# Side-chain swaps in a nanobody against an anti-sigma factor antagonist

The target is an anti-sigma factor antagonist from Amycolatopsis.

Target sequence: MENLRIRVEGSPAGKALILRVEGEVDALTLDRFARQLRQVLACAVAEGAVVLELQQVHFLSCAGAEVLAEAQRRFRELGVPVEVKASRAVLRALQVTGLSKLLSVPPVVA

Starting nanobody, numbered sequentially along the chain: QVQLVESGGGLVQAGGSLRLSCTASGYTGEFEASAWYRQAPGKERELVAAILLSGTEIYADSVKGRFTISRDNTKNTVSLQMDSLKPEDTAVYYCNAVGFDPPTDKPLAFWGQGTQVTVSS

Folding the sequences together gives this model.
């Protein structure tokens, strides 16, 4: 029984990748979450932007929050514009781990 | 030294099919993402399709249902099957692959030289 669903698709205009995550990011699903973020980064670095749609994530562990923050740091370092759409659970996890400032950095858009 | 070589482009009538192939040489790891981009005259280059190491396939809305990306890791080849071609698909098609450099963990993007696809009405 899968408690995490991840989907990746192109935006209608073809300018961004949309990563949709639903369910729980916990010890059982963390590696899949991390690998998917890494692969989306690889795809977007060529010529793209990323939208992380996490509104349906109803649990994010502390380790999951760290993975998300690291991914966003790498997107920013590589000039990949990123928008994060967070659920309350995601926002709380980032606040508890001291990582909530990462959501306040706006995407770098050309 | 890494090289991506595209093949399979050409001229085809609307409604026809083409299969593009891209073979990588000189790379000893696995690419995290492989993709096809296209650029028509006077337009920006756009993503057509991508395949992630996980097997996830990504398509532009304009090609969904008509194009299929696939990967053969034993041959280091990424292919794009293009069916139901339209004149709007006319463009130079570029193969792209991205891996991470293990010592630095930085992404390394590689590009082919491009192959012309022309769809006549």
């Amino acid at each position: 029984m899968e408690n995490l669903r991840i989907r990746v698709e192109g935006s209608p205009a073809g300018k961004a990748l949309i990563l949709r995550v639903e369910g729980e990011v916990d010890a059982l699903t963390l590696d899949r979450f991390a690998r998917q973020l890494r692969q989306v980064l690889a795809c977007a670095v060529a010529e793209g932007a990323v939208v992380l749609e996490l509104q349906q994530v109803h649990f994010l562990s502390c380790a999951g929050a760290e993975v998300l923050a690291e991914a966003q740091r790498r997107f920013r370092e590589l000039g990949v514009p990123v928008e994060v759409k967070a659920s309350r659970a995601v926002l709380r996890a980032l606040q508890v781990t001291g990582l909530s400032k990462l959501l306040s950095v706006p995407p770098v858009v050309a | 030294q890494v090289q991506l070589v595209e093949s399979g482009g050409g001229l085809v009538q609307a409604g026809g099919s083409l299969r593009l192939s891209c073979t990588a040489s000189g790379y000893t790891g696995e690419f995290e993402a492989s993709a096809w981009y296209r650029q028509a005259p006077g337009k920006e280059r756009e993503l057509v399709a991508a395949i992630l190491l996980s097997g996830t396939e990504i398509y532009a809305d304009s090609v969904k249902g008509r194009f299929t990306i696939s990967r053969d890791n034993t041959k280091n080849t990424v292919s794009l099957q293009m069916d139901s071609l339209k004149p709007e698909d006319t463009a130079v098609y570029y193969c792209n692959a991205v891996g991470f450099d293990p010592p630095t963990d930085k992404p390394l993007a590689f590009w082919g030289q491009g192959t012309q696809v022309t769809v006549s009405s």

All structures and effects on binding here are computed predictions, and none has been tested experimentally.

## Round 1: L53N and V98F

Carrying L53N and V98F, the binder is predicted to bind far more weakly than the starting sequence, which remains the working design. Originally, L53 in CDR2 rests against target Q39, and V98 in CDR3 against target A42 and V45. The variant has no reliable pose. Phenylalanine may crowd that helix, but the swaps cannot be judged separately.

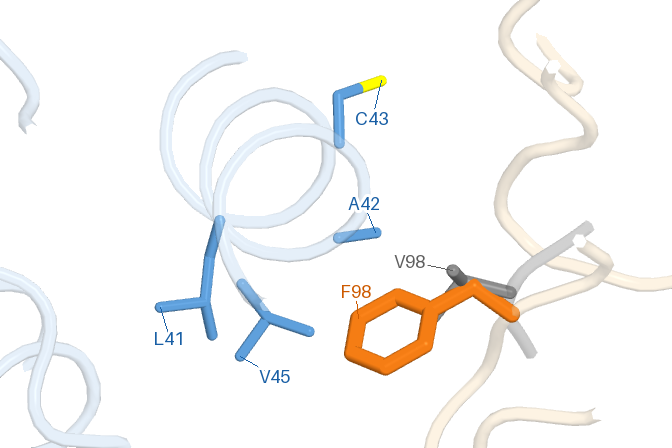
V98F beside target L41, A42, C43 and V45, with the old side chain gray, the new one orange and target residues blue. These views use one predicted model apiece and draw its polar contacts as dashes; the discussion ignores those that don't recur across predictions.

## Round 2: Y59D and F100I

Evaluated together, Y59D and F100I badly hurt predicted binding and are dropped. Y59 in CDR2 has no steady partner, whereas F100 in CDR3 lies against target R38, L41, A42 and R74. Losing that ring is the likelier cause, though there is no dependable pose to confirm it.

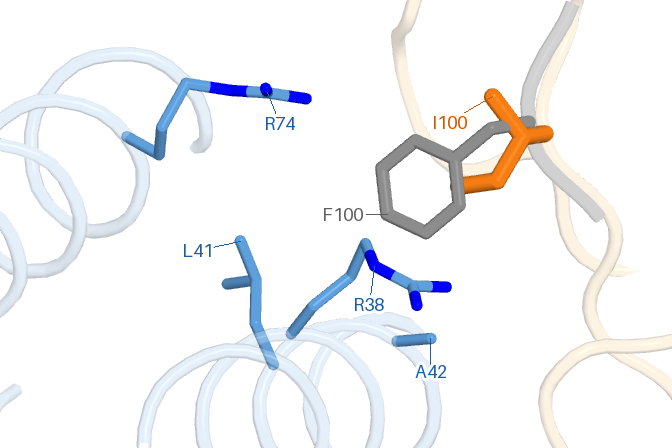
F100I with target R38, L41, A42 and R74.

## Round 3: S54D

S54D underperforms the working design in the model, so serine stays. Both side chains hydrogen-bond to target Q39, and the backbone bond survives too. Aspartate adds packing on that glutamine, while binder L53 trades its packing there for a backbone hydrogen bond and binder E32 gains contact with target A42. These shifts do not readily explain the loss.

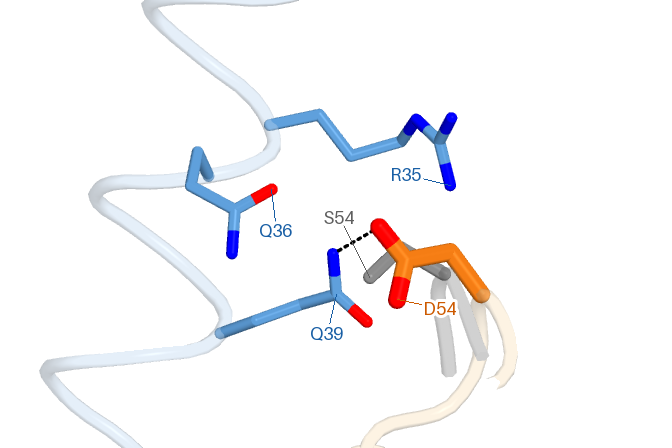
S54D near target R35, Q36 and Q39.

## Round 4: E32D

E32D is flagged as probably tighter in the prediction and joins the working design. In CDR1, E32 forms a salt bridge with target R38 and leans on both that arginine and Q39. Aspartate, one methylene shorter, keeps the bridge and the Q39 contact but gives up packing on R38. It may hold the same charge pair with less flexibility to lose.

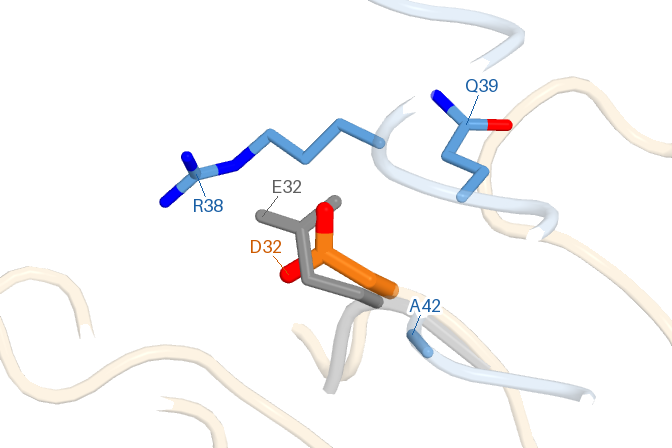
E32D alongside target R38, Q39 and A42.

## Round 5: A109G

Computationally, the binder carrying A109G binds comparably to the working design. A109 in CDR3 only grazes target V45, and glycine makes no lasting contact. The methyl group apparently contributes little, and the swap is not adopted.

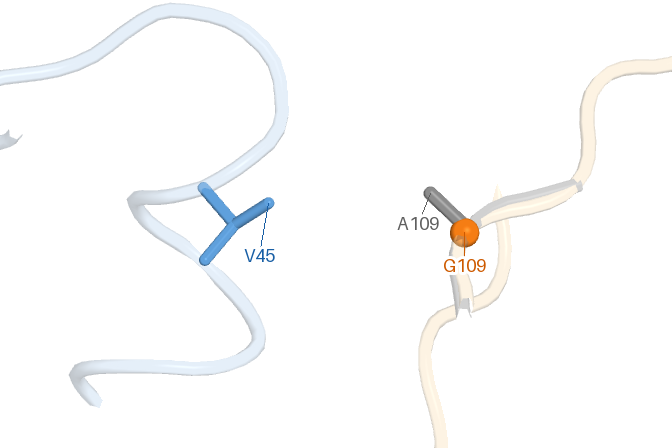
A109G next to target V45.

## Round 6: A33I and F100E

With A33I and F100E, the modelled interaction is much weaker, and neither is kept. A33 in CDR1 normally sits against target A42 and C43, with binder F100 covering target R38, L41 and A42. The variant cannot be placed confidently. Extra bulk at the first site or a charge on the second's partly hydrophobic patch could be responsible.

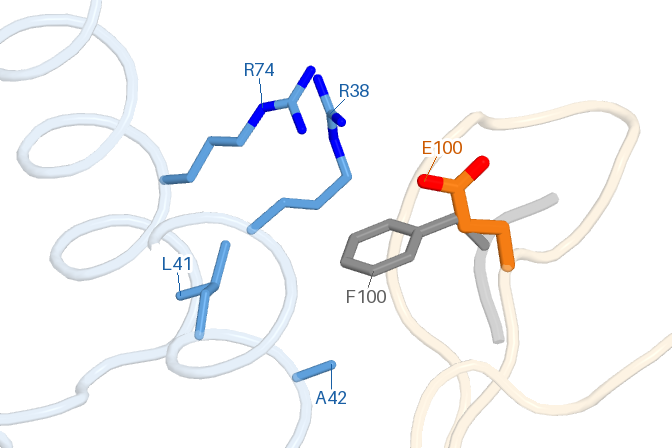
F100E among target R38, L41, A42 and R74.

## Round 7: E30G

Evaluating E30G shows a large drop in predicted binding, so glutamate stays. Neither residue at this CDR1 position touches the target consistently, leaving the result unexplained by contacts. Glycine allows more backbone freedom and might loosen the loop that presents binder D32 and A33.

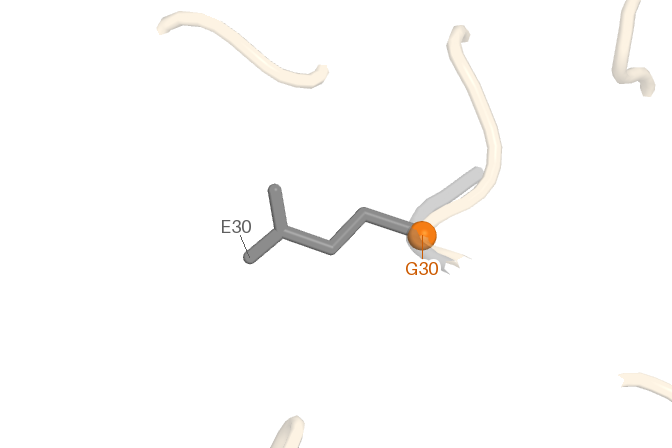
E30G, with no target residue close enough to draw.

## Round 8: P107M

P107M falls short of the working design in predicted binding and is discarded. The CDR3 proline contacts target V45 and L78, while methionine reaches L41 and A42 instead. Binder D32 gains packing on target R38, but binder F100 loses target A42, and binder D105 loses its salt bridge to R38. Methionine may intrude on the phenylalanine's space, or the loop may need proline's rigidity.

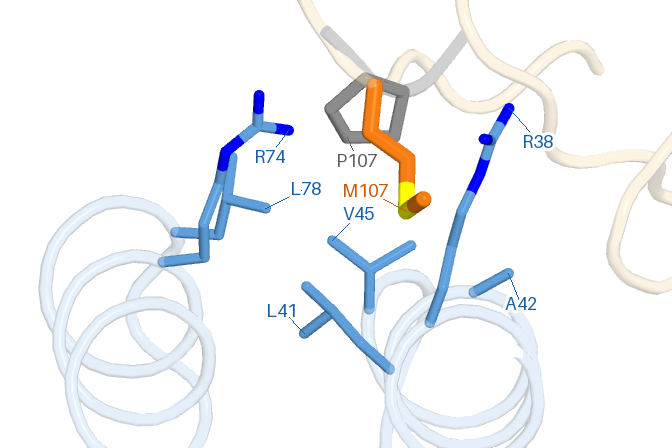
P107M with target R38, L41, A42, V45, R74 and L78.

## Round 9: E57R

E57R comes out as probably indistinguishable from the working design in the model and is not carried forward. Neither side chain at this CDR2 position holds a target contact, which plausibly explains why even a charge reversal is tolerated.

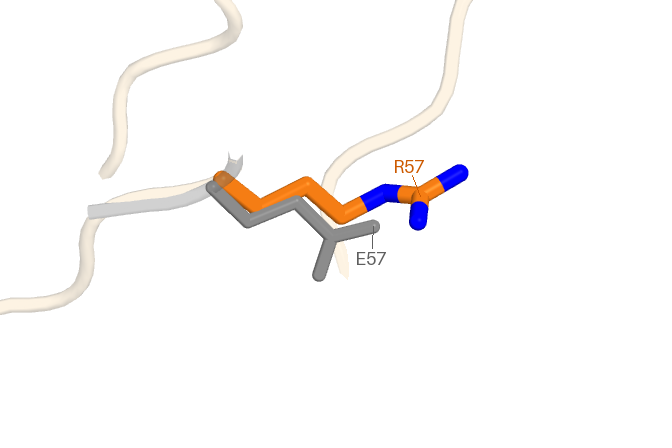
E57R, with no target residue within drawing distance.

## Round 10: P103V and A109I

Computationally, the binder with P103V and A109I compares favorably, and both CDR3 swaps enter the working design. Position 103 has no stable contact before or after. Isoleucine at 109 packs against target V45, which alanine only brushed, and framework Y37 shifts from target A46 to E47. Fuller hydrophobic contact with the valine is an appealing explanation, but neither swap is tested alone.

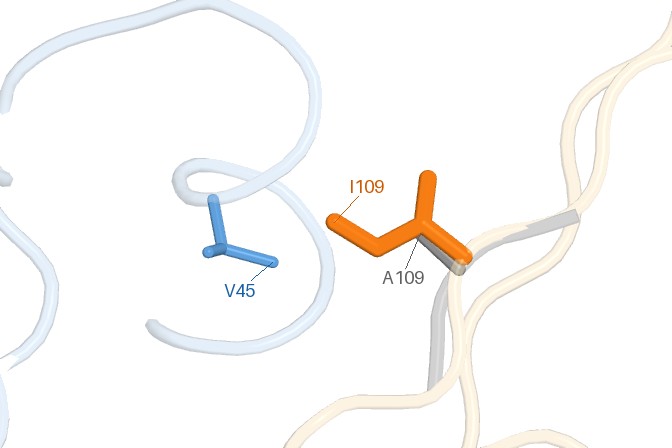
A109I beside target V45.

## Round 11: T56V and F100I

Carrying T56V and F100I, the binder forms a far weaker predicted interaction, so both are dropped. Valine at 56 in CDR2 preserves threonine's contact with target V8. Isoleucine at 100 retains target R38 but loses L41, A42 and R74, and binder Y37 returns from target E47 to A46. This suggests that hydrophobicity cannot replace the ring's reach, although T56V may also contribute.

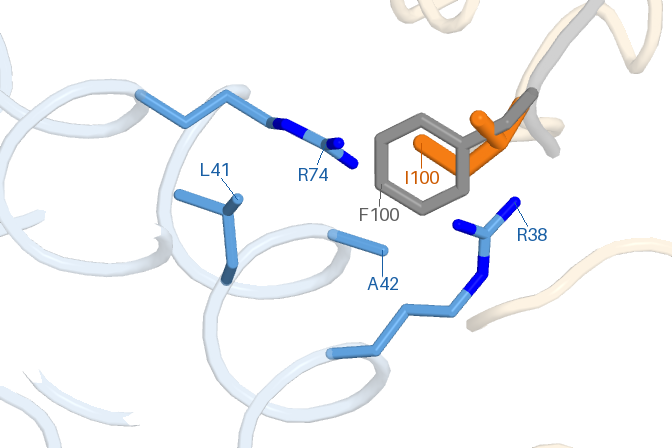
F100I shown against target R38, L41, A42 and R74.

## Round 12: F100E

Assessed alone, F100E severely hurts modelled binding and is rejected. Glutamate makes a salt bridge with target R38 but forfeits the ring's packing on R38, L41, A42 and R74. Binder Y37 again moves from target E47 to A46. Two arginines make an acid look suitable, yet this patch seems to prefer a broad nonpolar face.

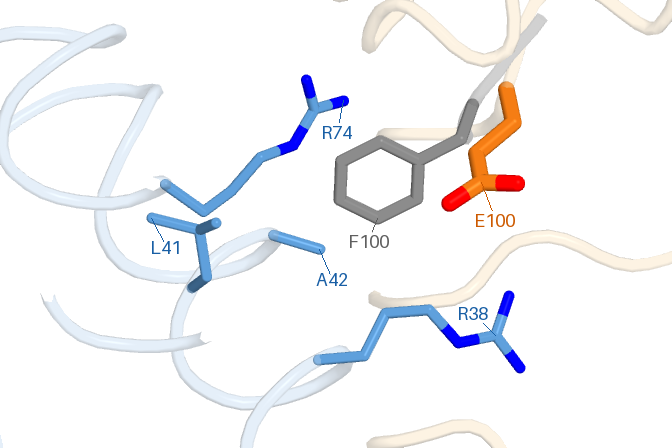
F100E near target R38, L41, A42 and R74.

## Round 13: L52F

L52F stands far below the working design in the prediction, so leucine stays. This CDR2 leucine fits against target Q39 and C43. Phenylalanine keeps both and adds V8 and V40, but binder L53 loses its packing on target Q39, as does binder T56 on target V8. The larger ring appears to gain its contacts by displacing its neighbors.

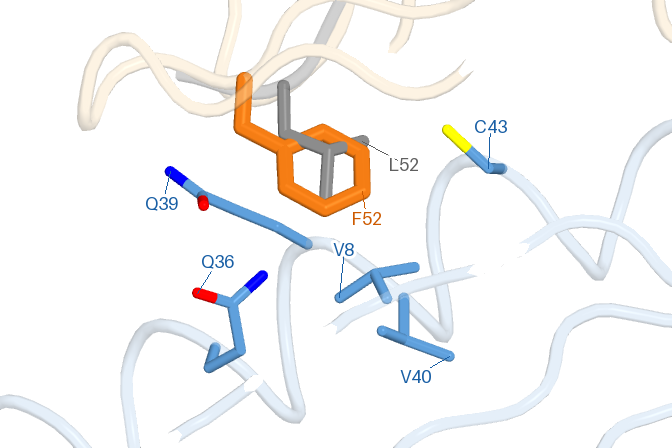
L52F amid target V8, Q36, Q39, V40 and C43.

## Round 14: D32F and T56R

The pair D32F and T56R is flagged as probably much looser in the model and is set aside. One swap removes the acid that pairs with target R38, and the other puts a long, charged side chain where threonine meets target V8. Either could be costly, and no trustworthy pose emerges to show new contacts.

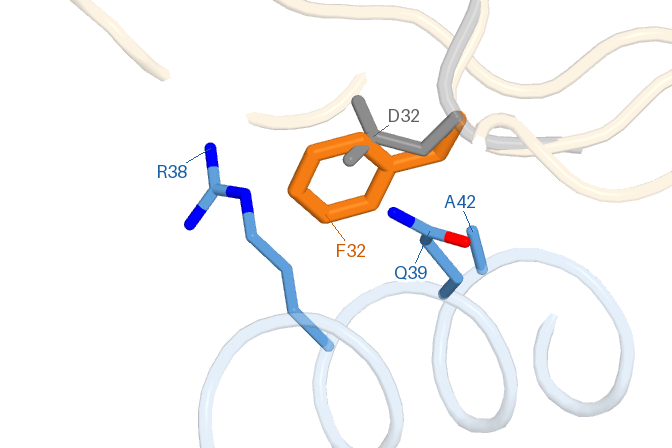
D32F, with the variant laid onto the earlier design's pose, beside target R38, Q39 and A42.

## Round 15: L52F and L53F

Computationally, the binder carrying L52F and L53F compares very unfavorably, and both leucines stay. Between them, the leucines contact target Q39 and C43, with L53 also making a backbone hydrogen bond to Q39. The variant's placement is uncertain. L52F already fares badly alone, so this says little about L53F.

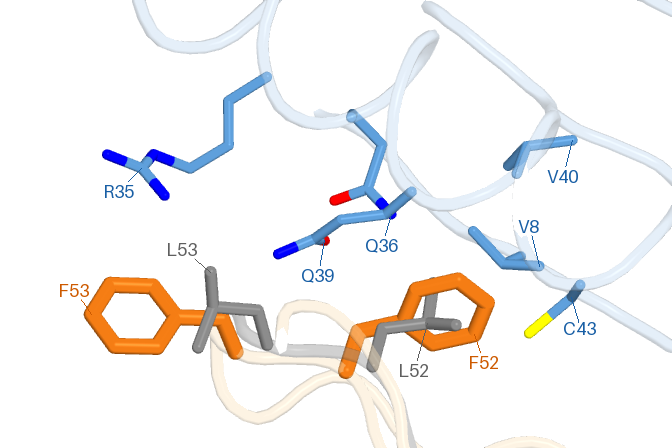
L52F and L53F with target V8, R35, Q36, Q39, V40 and C43.

## Round 16: A33F

With A33F, the expected interaction is far weaker than the working design's, so alanine stays. Its methyl group nestles against target A42 and C43, whereas the phenylalanine variant finds no convincing pose. There is probably little room here, which would also fit the result for the pair containing A33I.

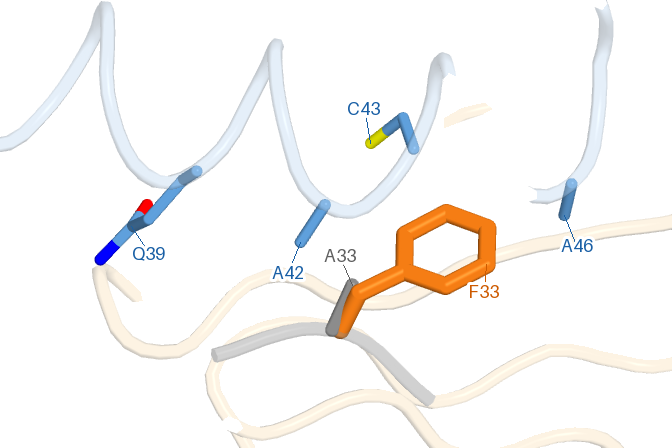
A33F facing target Q39, A42, C43 and A46.

## Round 17: L53E and F100S

Evaluated as a pair, L53E and F100S sharply reduce predicted binding and are not kept. Glutamate replaces the leucine lying on target Q39, and serine removes the ring spanning target R38, L41, A42 and R74. No reliable pose results. Lost aromatic packing would fit the other F100 variants, but L53E may share the blame.

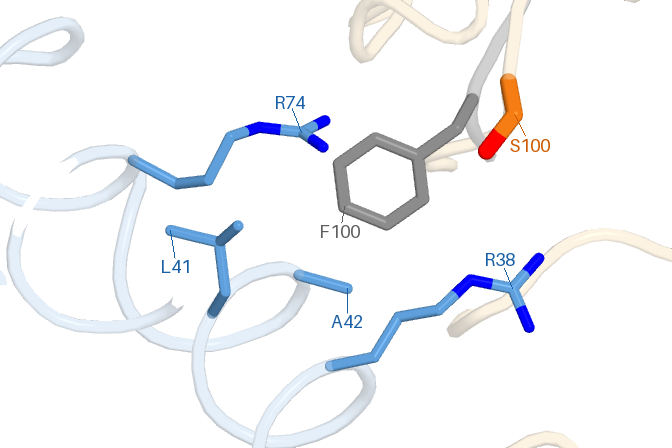
F100S beside target R38, L41, A42 and R74.

## The final design and what the target wants

The best design carries E32D, P103V and A109I. It is predicted to bind far better than the start, with a confidently modelled interface.

Final sequence: QVQLVESGGGLVQAGGSLRLSCTASGYTGEFDASAWYRQAPGKERELVAAILLSGTEIYADSVKGRFTISRDNTKNTVSLQMDSLKPEDTAVYYCNAVGFDPVTDKPLIFWGQGTQVTVSS

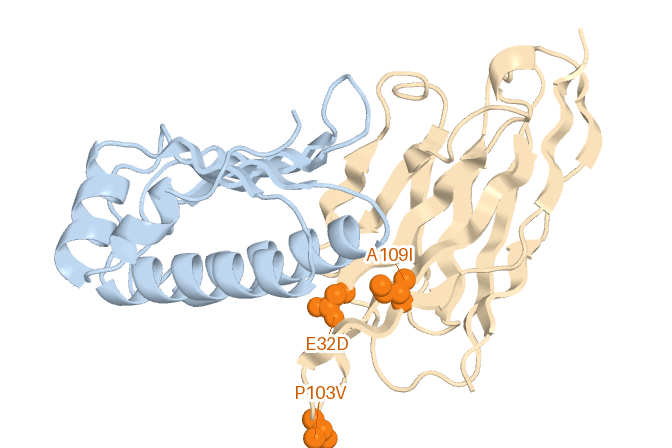
The whole final complex, with the target pale blue, the binder pale orange and side chains that differ from the start as orange spheres.

The predictions favor a close fit along the target helix from R38 to A46. On the binder, that means an aromatic ring at 100, a small residue at 33, leucine at 52 and proline at 107. Binder V98 and I109 add hydrophobic contact with target V45, although isoleucine's benefit is seen only alongside P103V.

Around this core, the models favor a short acid at binder position 32 for target R38, and serine over aspartate at 54 for target Q39. Other contacts are present but never probed by a swap: binder D105 pairs with target R38 and R74, binder I58 rests on target V8, E9 and L17, and framework E44, R45 and W111 meet target K15, E47 and A46, respectively.

The predictions argue against bulk at binder positions 33 and 52, glycine at 30, and giving up the ring at 100, even in exchange for a salt bridge.